Student: What is the target, and where does the binder sit?

Tutor: It is a UbiX family flavin prenyltransferase from an Actinomycetes bacterium. The site spans an arginine-rich helix, a strand and a tryptophan-bearing loop. All structures and binding effects here are computed; none of these binders has been made or tested.

Student: The target sequence is: MRTTPRLVVGLTGEVGTRHGVRLLELLRPTPVETHLVLCSCARRGIREETGRPPEEVQALADRAYGEWNQAAKISSGSFLTLGMVVAPCSRRSLASISLGYANTLIHRAADVTMKEGRPLVLLVDDAAFGELEARHAARLGSVPHVRVEPASSRATDVEIDATLSRVLAGFEIPVAAG

The starting 66-residue minibinder, our first lead, is: SSERIRAFREALVAARDAHRAEWDAAGGDTDEQNRLSLQFDAEIDRLMDRYAITSEEYYANLSYLQ

Computed backbone of the complex, before any changes:
């Protein structure tokens, strides 16, 4: 059976949204079908950090889902994907994913991704991590196929591209900026 | 103020209830249900702007979406 390769992309938190927006841009010329969820704070962060309406960012993806959509295909393990990238992953989402609280579509899709043994990559700005955030990051990093990657909200465009090239290489998705 | 946040909560509950009614009326049409969900996300965004709700205040009120 032939299937289109799919990647789930989640943006959480108000800060660092340039990583998620750039990831979608890098994926556009690839054969990978992108499935996007924006949390409410990420919608606000996109406006504030990029000046773009969040609907424009949604249009970069092949499919966008509402954050509270209980019927979304990406919440089911039977919907095959390459895995998931959360860029940025807020401290709140890091905790929720670590503890298995799947109360939004992004958190549910992350939970499904882990349970199916698919790669899950969380891009976190760890500059202000306290002990609790560090514990959640360590717990998730010990789960097979889960990576917690540092991604400063103050990263330059070059640093963002370098980080995303490494992340996509882990999914075997070649990008030119790498 | 507490009055601003109370007004936001009331508006949020009303938006959730309207969304649930439209969701149910879609009768399991998952494309329509997703369209409605994206509308709901946008409505939450508008309510946060209207009442000047910060991210922290929004998260404190997530129980009103449940």
């Amino acid at each position: 059976m032939r299937t289109t390769p799919r990647l789930v992309v989640g943006l959480t938190g108000e800060v660092g949204t340039r990583h998620g927006v750039r990831l979608l841009e890098l994926l556009r010329p690839t054969p990978v079908e992108t499935h996007l969820v924006l949390c409410s704070c990420a919608r606000r962060g996109i406006r504030e950090e990029t000046g773009r309406p969040p609907e424009e960012v949604q249009a970069l993806a092949d499919r966008a889902y509402g954050e509270w959509n209980q019927a979304a295909k990406i919440s089911s393990g039977s919907f095959l994907t390459l895995g998931m990238v959360v860029a940025p992953c807020s401290r709140r989402s890091l905790a929720s994913i670590s503890l298995g609280y799947a109360n939004t579509l992004i958190h549910r899709a992350a939970d499904v991704t882990m349970k199916e043994g698919r790669p899950l990559v969380l891009l976190v700005d760890d500059a202000a991590f306290g002990e609790l955030e560090a514990r959640h990051a360590a717990r998730l990093g010990s789960v097979p196929h889960v990576r917690v990657e540092p991604a400063s909200s103050r990263a330059t465009d070059v640093e963002i591209d370098a980080t995303l090239s490494r992340v996509l290489a882990g999914f075997e998705i070649p990008v030119a900026a790498g | 103020s507490s009055e601003r946040i109370r007004a936001f909560r009331e508006a949020l509950v009303a938006a959730r209830d309207a969304h649930r009614a439209e969701w149910d009326a879609a009768g399991g049409d998952t494309d329509e249900q997703n369209r409605l969900s994206l509308q709901f996300d946008a409505e939450i965004d508008r309510l946060m702007d209207r009442y000047a709700i910060t991210s922290e205040e929004y998260y404190a009120n997530l129980s009103y979406l449940q």

What happens to affinity with binder changes N34Q, S37Q and D41N?

Tutor: Predicted affinity falls sharply. The original residues, on binder helix 2, meet the target's A64–N69 stretch, where N34 and D41 hydrogen-bond to backbone. The variant has no reliable placement. Longer side chains may spoil that fit, but no change is isolated.

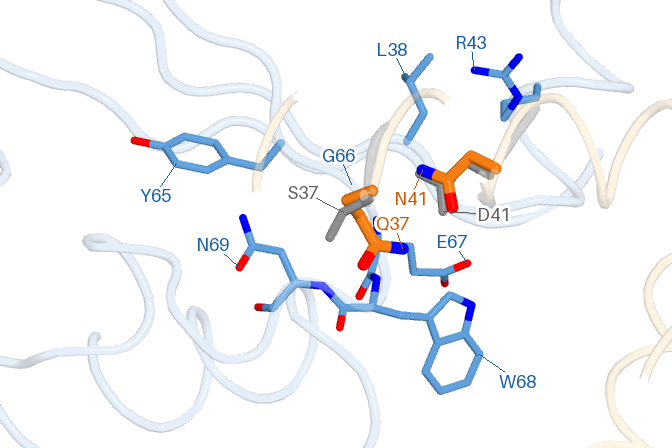
D41N and S37Q overlaid on the lead's pose near target E67 and N69, with old side chains gray, new ones orange and target residues blue. Here and below, any dashes link polar atoms that lie close in one sampled model; some don't hold up in repeat predictions, and the text doesn't count them.

Student: Which binds more strongly, L38A or the current lead?

Tutor: The lead, by a wide predicted margin. Binder L38, on helix 2, rests against target A64, Y65 and G66. Alanine probably leaves that space unfilled, and no convincing complex emerges.

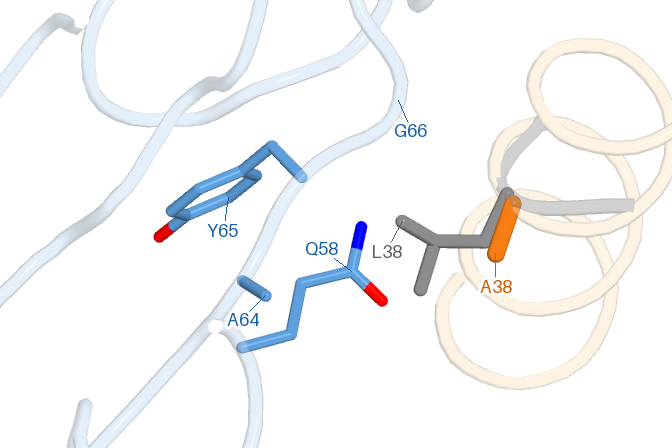
L38A overlaid on the lead's pose beside target A64, Y65 and G66.

Student: Is L65N bad news for binding?

Tutor: Neither good nor bad, as modelled. Binder position 65, on helix 3, goes from lying against target W68 to grazing it, and binder W23 loses target Q70. Those contacts seem dispensable.

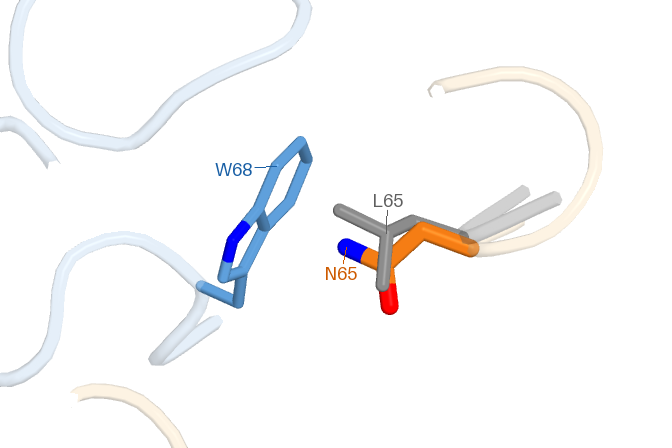
L65N beside target W68.

Student: Is it true that D41T leaves binding unaffected?

Tutor: No, predicted binding rises, and this becomes the current lead. Threonine keeps the hydrogen bond to target E67's backbone, with less packing. Binder S37 gains a bond to target G66's backbone, while binder Y58 loses its bond to target S40 and binder W23 leaves target Q70. Removing a negative charge near E67 may help in this setting.

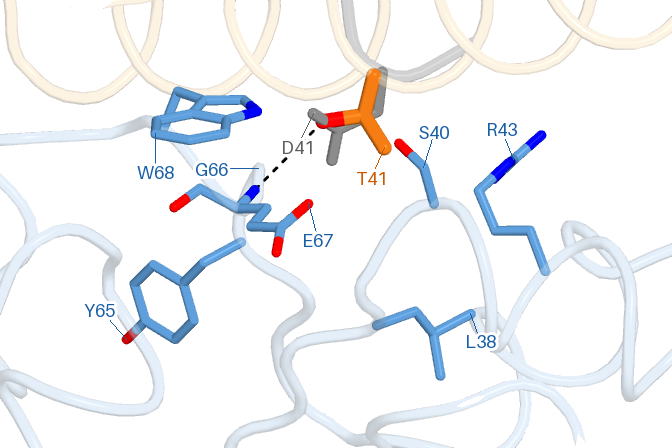
D41T near target R43, G66 and E67.

Student: In what direction, if any, do W23F, Q33R and N34D move binding?

Tutor: Downward, in the prediction. Binder position 34 trades its hydrogen bonds to target A64, G66 and N69 for a salt bridge with target R92. On helix 1, position 23 shifts from target N69 and A71 to W68, which binder R33 only skims. Losing the asparagine's bonds is a plausible cause, though the changes come together.

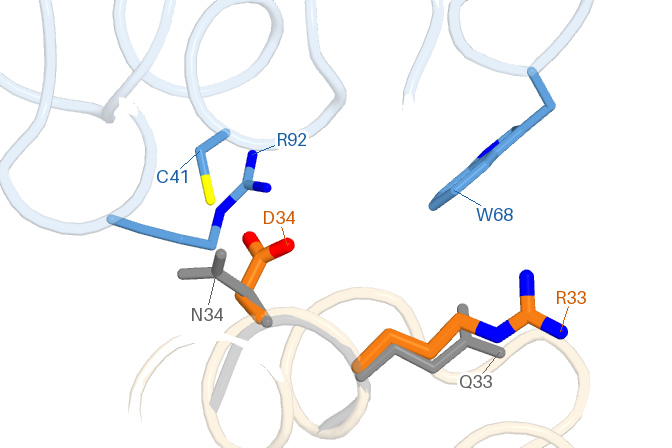
N34D and Q33R near target W68 and R92, with the old binder overlaid on the new pose.

Student: I need a binder at least as good as the current lead. Does Y59M clear that bar?

Tutor: Yes, it is predicted to match the lead, which stays. On helix 3, methionine covers target C41 and R92 as tyrosine does, so the ring seems optional. Binder T41 loses its hydrogen bond but gains contact with target R43.

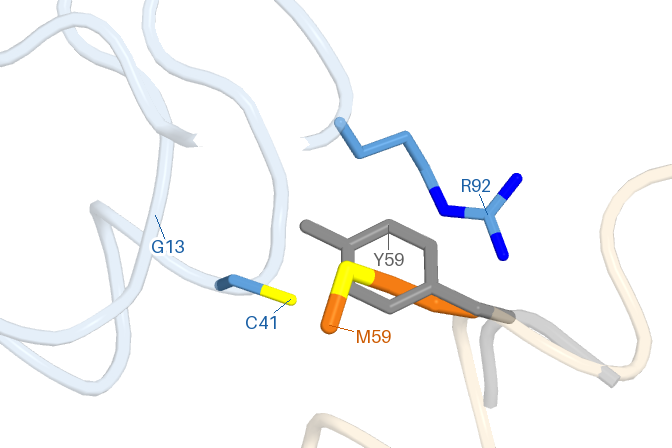
Y59M beside target C41 and R92.

Student: What happens to affinity with L38Y?

Tutor: Computed affinity falls steeply. Leucine's fit against target A64–G66 gives way to an uncertain placement. Since alanine also fails, this spot seems to need a medium-sized hydrophobic side chain.

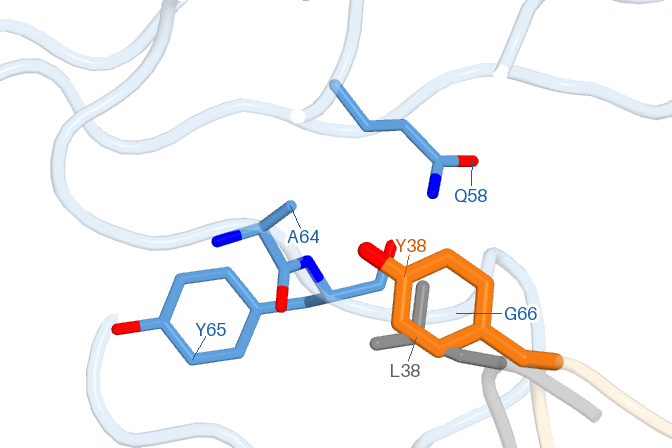
L38Y near target A64, Y65 and G66.

Student: How does a variant with N34Y, F40V and L65D rank against the current lead?

Tutor: The lead is predicted to bind far more strongly. The binder sits differently: Y34 meets target L132 instead of bonding to the strand and loop, V40 leaves target W68 for L99 and Y101, and D65 leaves W68 and just brushes target R108. These contacts apparently cannot replace the originals.

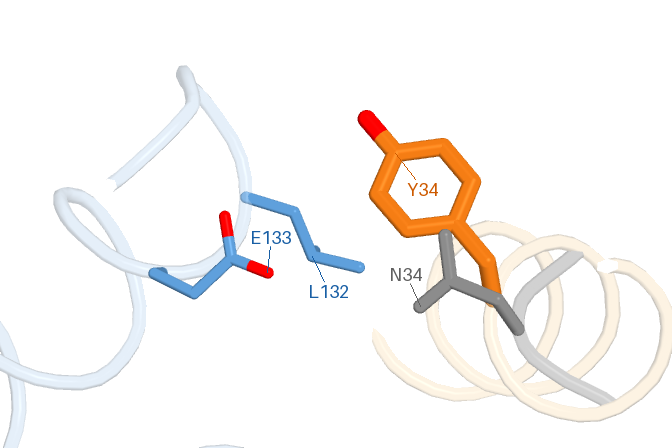
N34Y near target L132 and E133, with the old binder overlaid on the new pose.

Student: Does Q66D spell trouble for binding?

Tutor: No, it looks neutral in the prediction. The binder's last residue hardly reaches target N103, and aspartate finds no lasting partner, so little is lost.

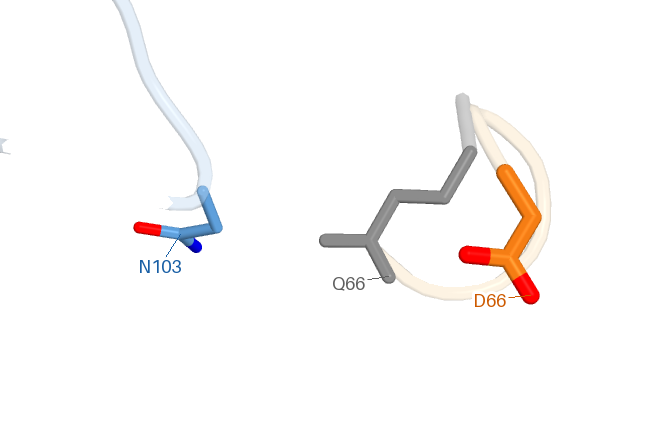
Q66D near target N103.

Student: Would F40V, Y59W and L65Q leave binding unaffected?

Tutor: No, predicted binding drops heavily. Binder positions 40 and 65 both let go of target W68, while position 59 keeps target R92 and swaps C41 for W68. Since position 65 tolerates asparagine, F40V or Y59W seems the likelier cause.

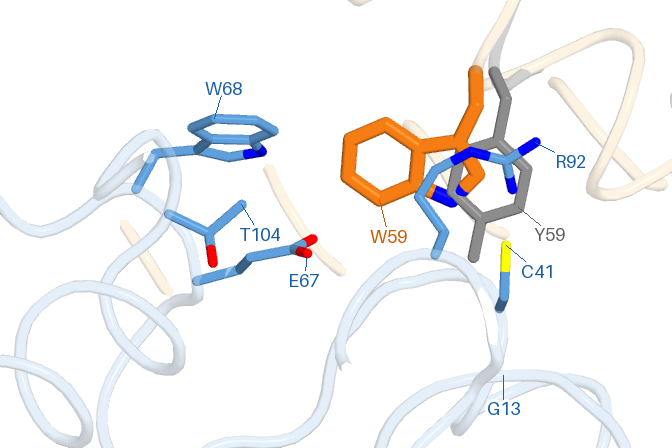
Y59W among target C41, W68 and R92.

Student: Which way, if any, do S37N, Y59M and L65N move binding?

Tutor: Far downward, as modelled, with no dependable pose. Y59M and L65N are each tolerated separately, which points to S37N. Binder S37 bonds to target G66's backbone, where asparagine may be too large, although the combination could also be responsible.

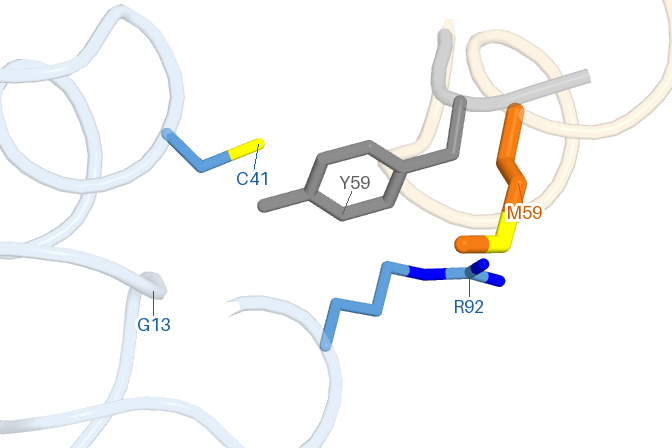
Y59M overlaid on the lead's pose near target C41 and R92.

Student: Is S55K at least as good as the current lead?

Tutor: No, it is predicted to fall far short. Binder S55, on helix 3, hydrogen-bonds to target E14; with lysine, no credible complex forms. Lysine could in principle pair with glutamate, but probably lacks room here.

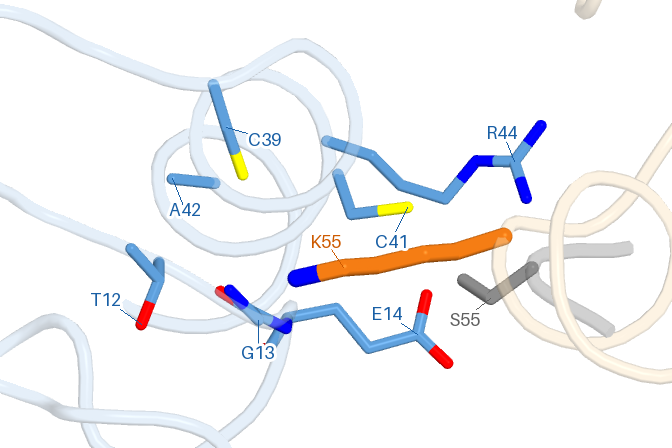
S55K overlaid on the lead's pose near target E14, C41 and R44.

Student: What happens to affinity with I53D, Y58Q and L65I?

Tutor: Expected affinity falls greatly. Binder loop residue 53 loses its backbone hydrogen bond to target R44. Position 58 bonds to that arginine instead of covering target S40 and C41, while I65 keeps target W68. Either of the first two changes could explain the loss.

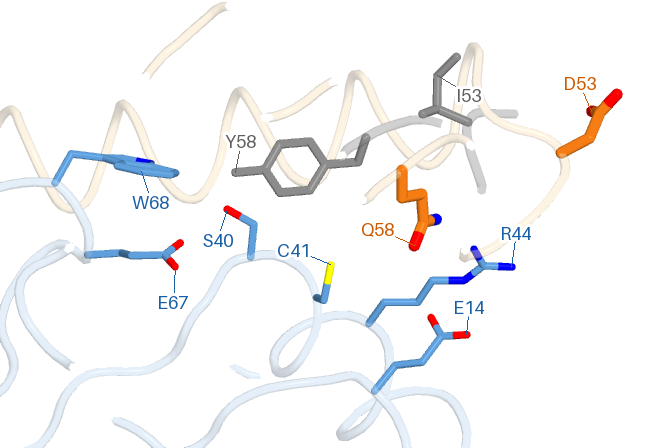
Y58Q and I53D near target S40, C41 and R44.

Student: Which is stronger, Q33L or the current lead?

Tutor: Neither; their predicted binding is equivalent. Either side chain on helix 2 only grazes target A71. Binder T41 again trades its hydrogen bond for contact with target R43, without apparent cost.

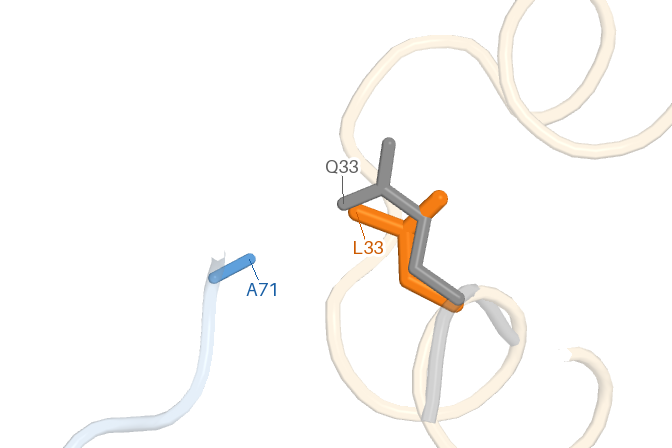
Q33L near target A71.

Student: Are N34R, L38F and Y58F bad news?

Tutor: Yes, very bad for predicted binding, and the binder's placement is unresolved. Larger residues replace both N34 and L38 against target A64–G66, and position 58, by target S40 and C41, loses its hydroxyl. Crowding would fit the L38Y result, but blame cannot be assigned.

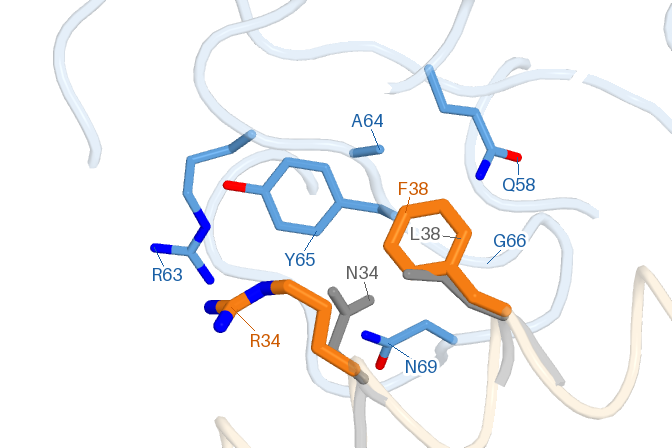
N34R and L38F overlaid on the lead's pose near target A64, Y65 and G66.

Student: Is it true that T41D, A42R and Q66L leave binding unaffected?

Tutor: No, predicted binding rises, making this the current lead. Binder L66 lies against target W68 and N103, whereas glutamine scarcely reaches the site. Restored D41 keeps the bond to target E67's backbone and forms a salt bridge with target R43, despite E67's nearby negative charge. Binder R42, like alanine, hardly touches target E55. Binder D45 and D49 lose salt bridges to target R47 and R44, respectively. The new leucine packing may outweigh those losses, but no variant isolates it.

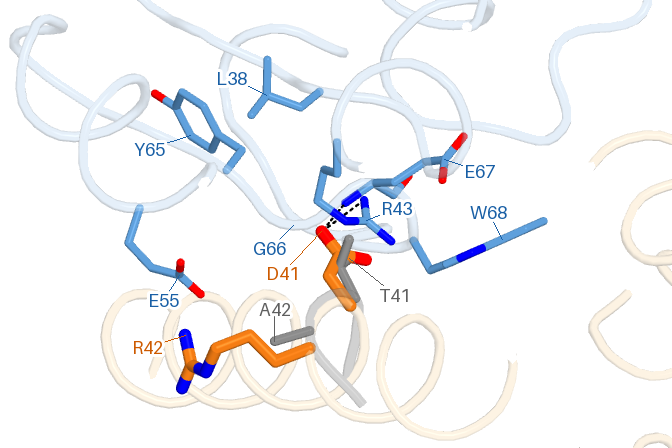
T41D and A42R near target R43, E55 and E67.

Student: In what direction, if any, do D41Q, R42L and I44P move binding?

Tutor: Steeply downward, by prediction. Binder Q41 bonds to the backbone of target L38 and E67 but loses the R43 salt bridge. Binder positions 42 and 44 remain marginal contacts. Since threonine also works at 41 without a charge, proline distorting helix 2 is a reasonable suspect.

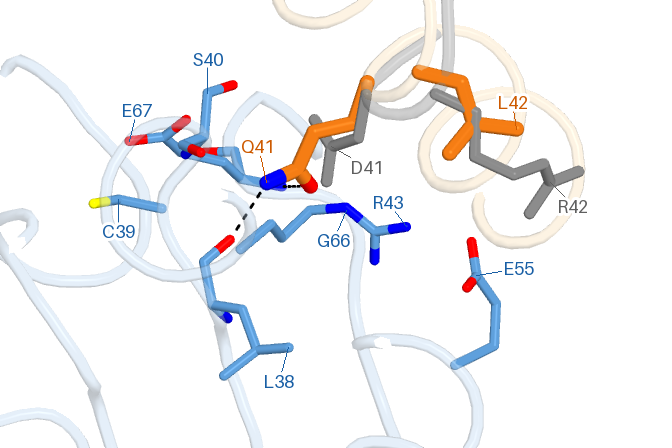
D41Q and R42L near target L38, R43 and E67.

Student: Does a variant with D41N, D45N and L66V at least match the current lead?

Tutor: No, its computed binding falls far short, with no trustworthy pose. Both binder carboxylates that pair with target R43 become neutral, and the side chain against target W68 and N103 shortens. Lost charge pairing and reduced packing may both contribute.

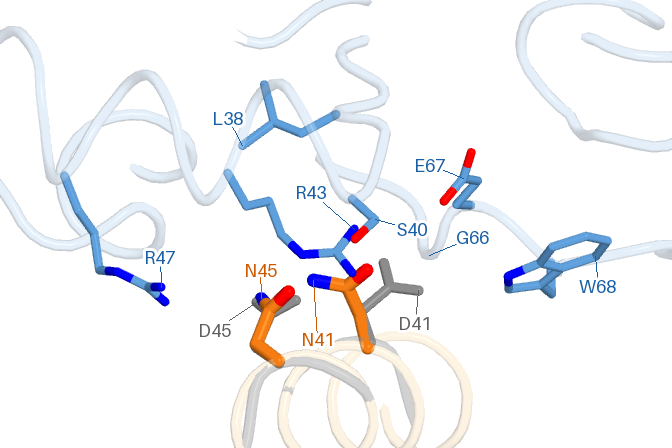
D41N and D45N overlaid on the lead's pose near target R43, R47 and E67.

Student: Which design is best overall?

Tutor: The one produced by T41D, A42R and Q66L: SSERIRAFREALVAARDAHRAEWDAAGGDTDEQNRLSLQFDREIDRLMDRYAITSEEYYANLSYLL

Position 41 is back to aspartate, so only A42R and Q66L distinguish it from the start. Together they give far better predicted binding, with a confidently modelled interface.

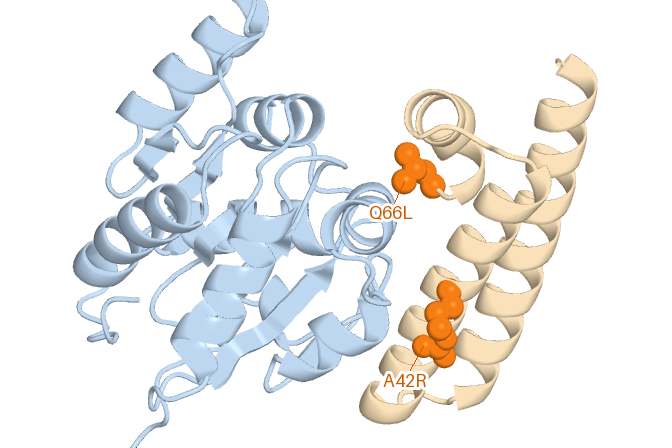
The final complex, with the target pale blue, the binder pale orange and side chains differing from the start as orange spheres.

Student: What does this target want from a binder?

Tutor: The predictions favor a close fit between binder helix 2 and target A64–N69: leucine at 38 and, judging from combined changes, a hydrogen-bonding asparagine at 34 and a small serine at 37. Aspartate or threonine at 41 reaches target E67's backbone, while binder acids at 41, 45 and 49 complement target R43 and R47.

They also favor hydrophobic residues around target W68, supplied by binder F40, L62 and L66, with L66 supported only alongside R42. Helix 3 does well with a small hydrogen-bond donor at 55, tyrosine at 58, and tyrosine or methionine at 59. Positions 33 and 65 appear more forgiving.

The clearest things to avoid are alanine or tyrosine at 38 and lysine at 55. Less directly, the predictions argue against replacing N34, shrinking F40, neutralizing both acids facing target R43, or putting proline in helix 2.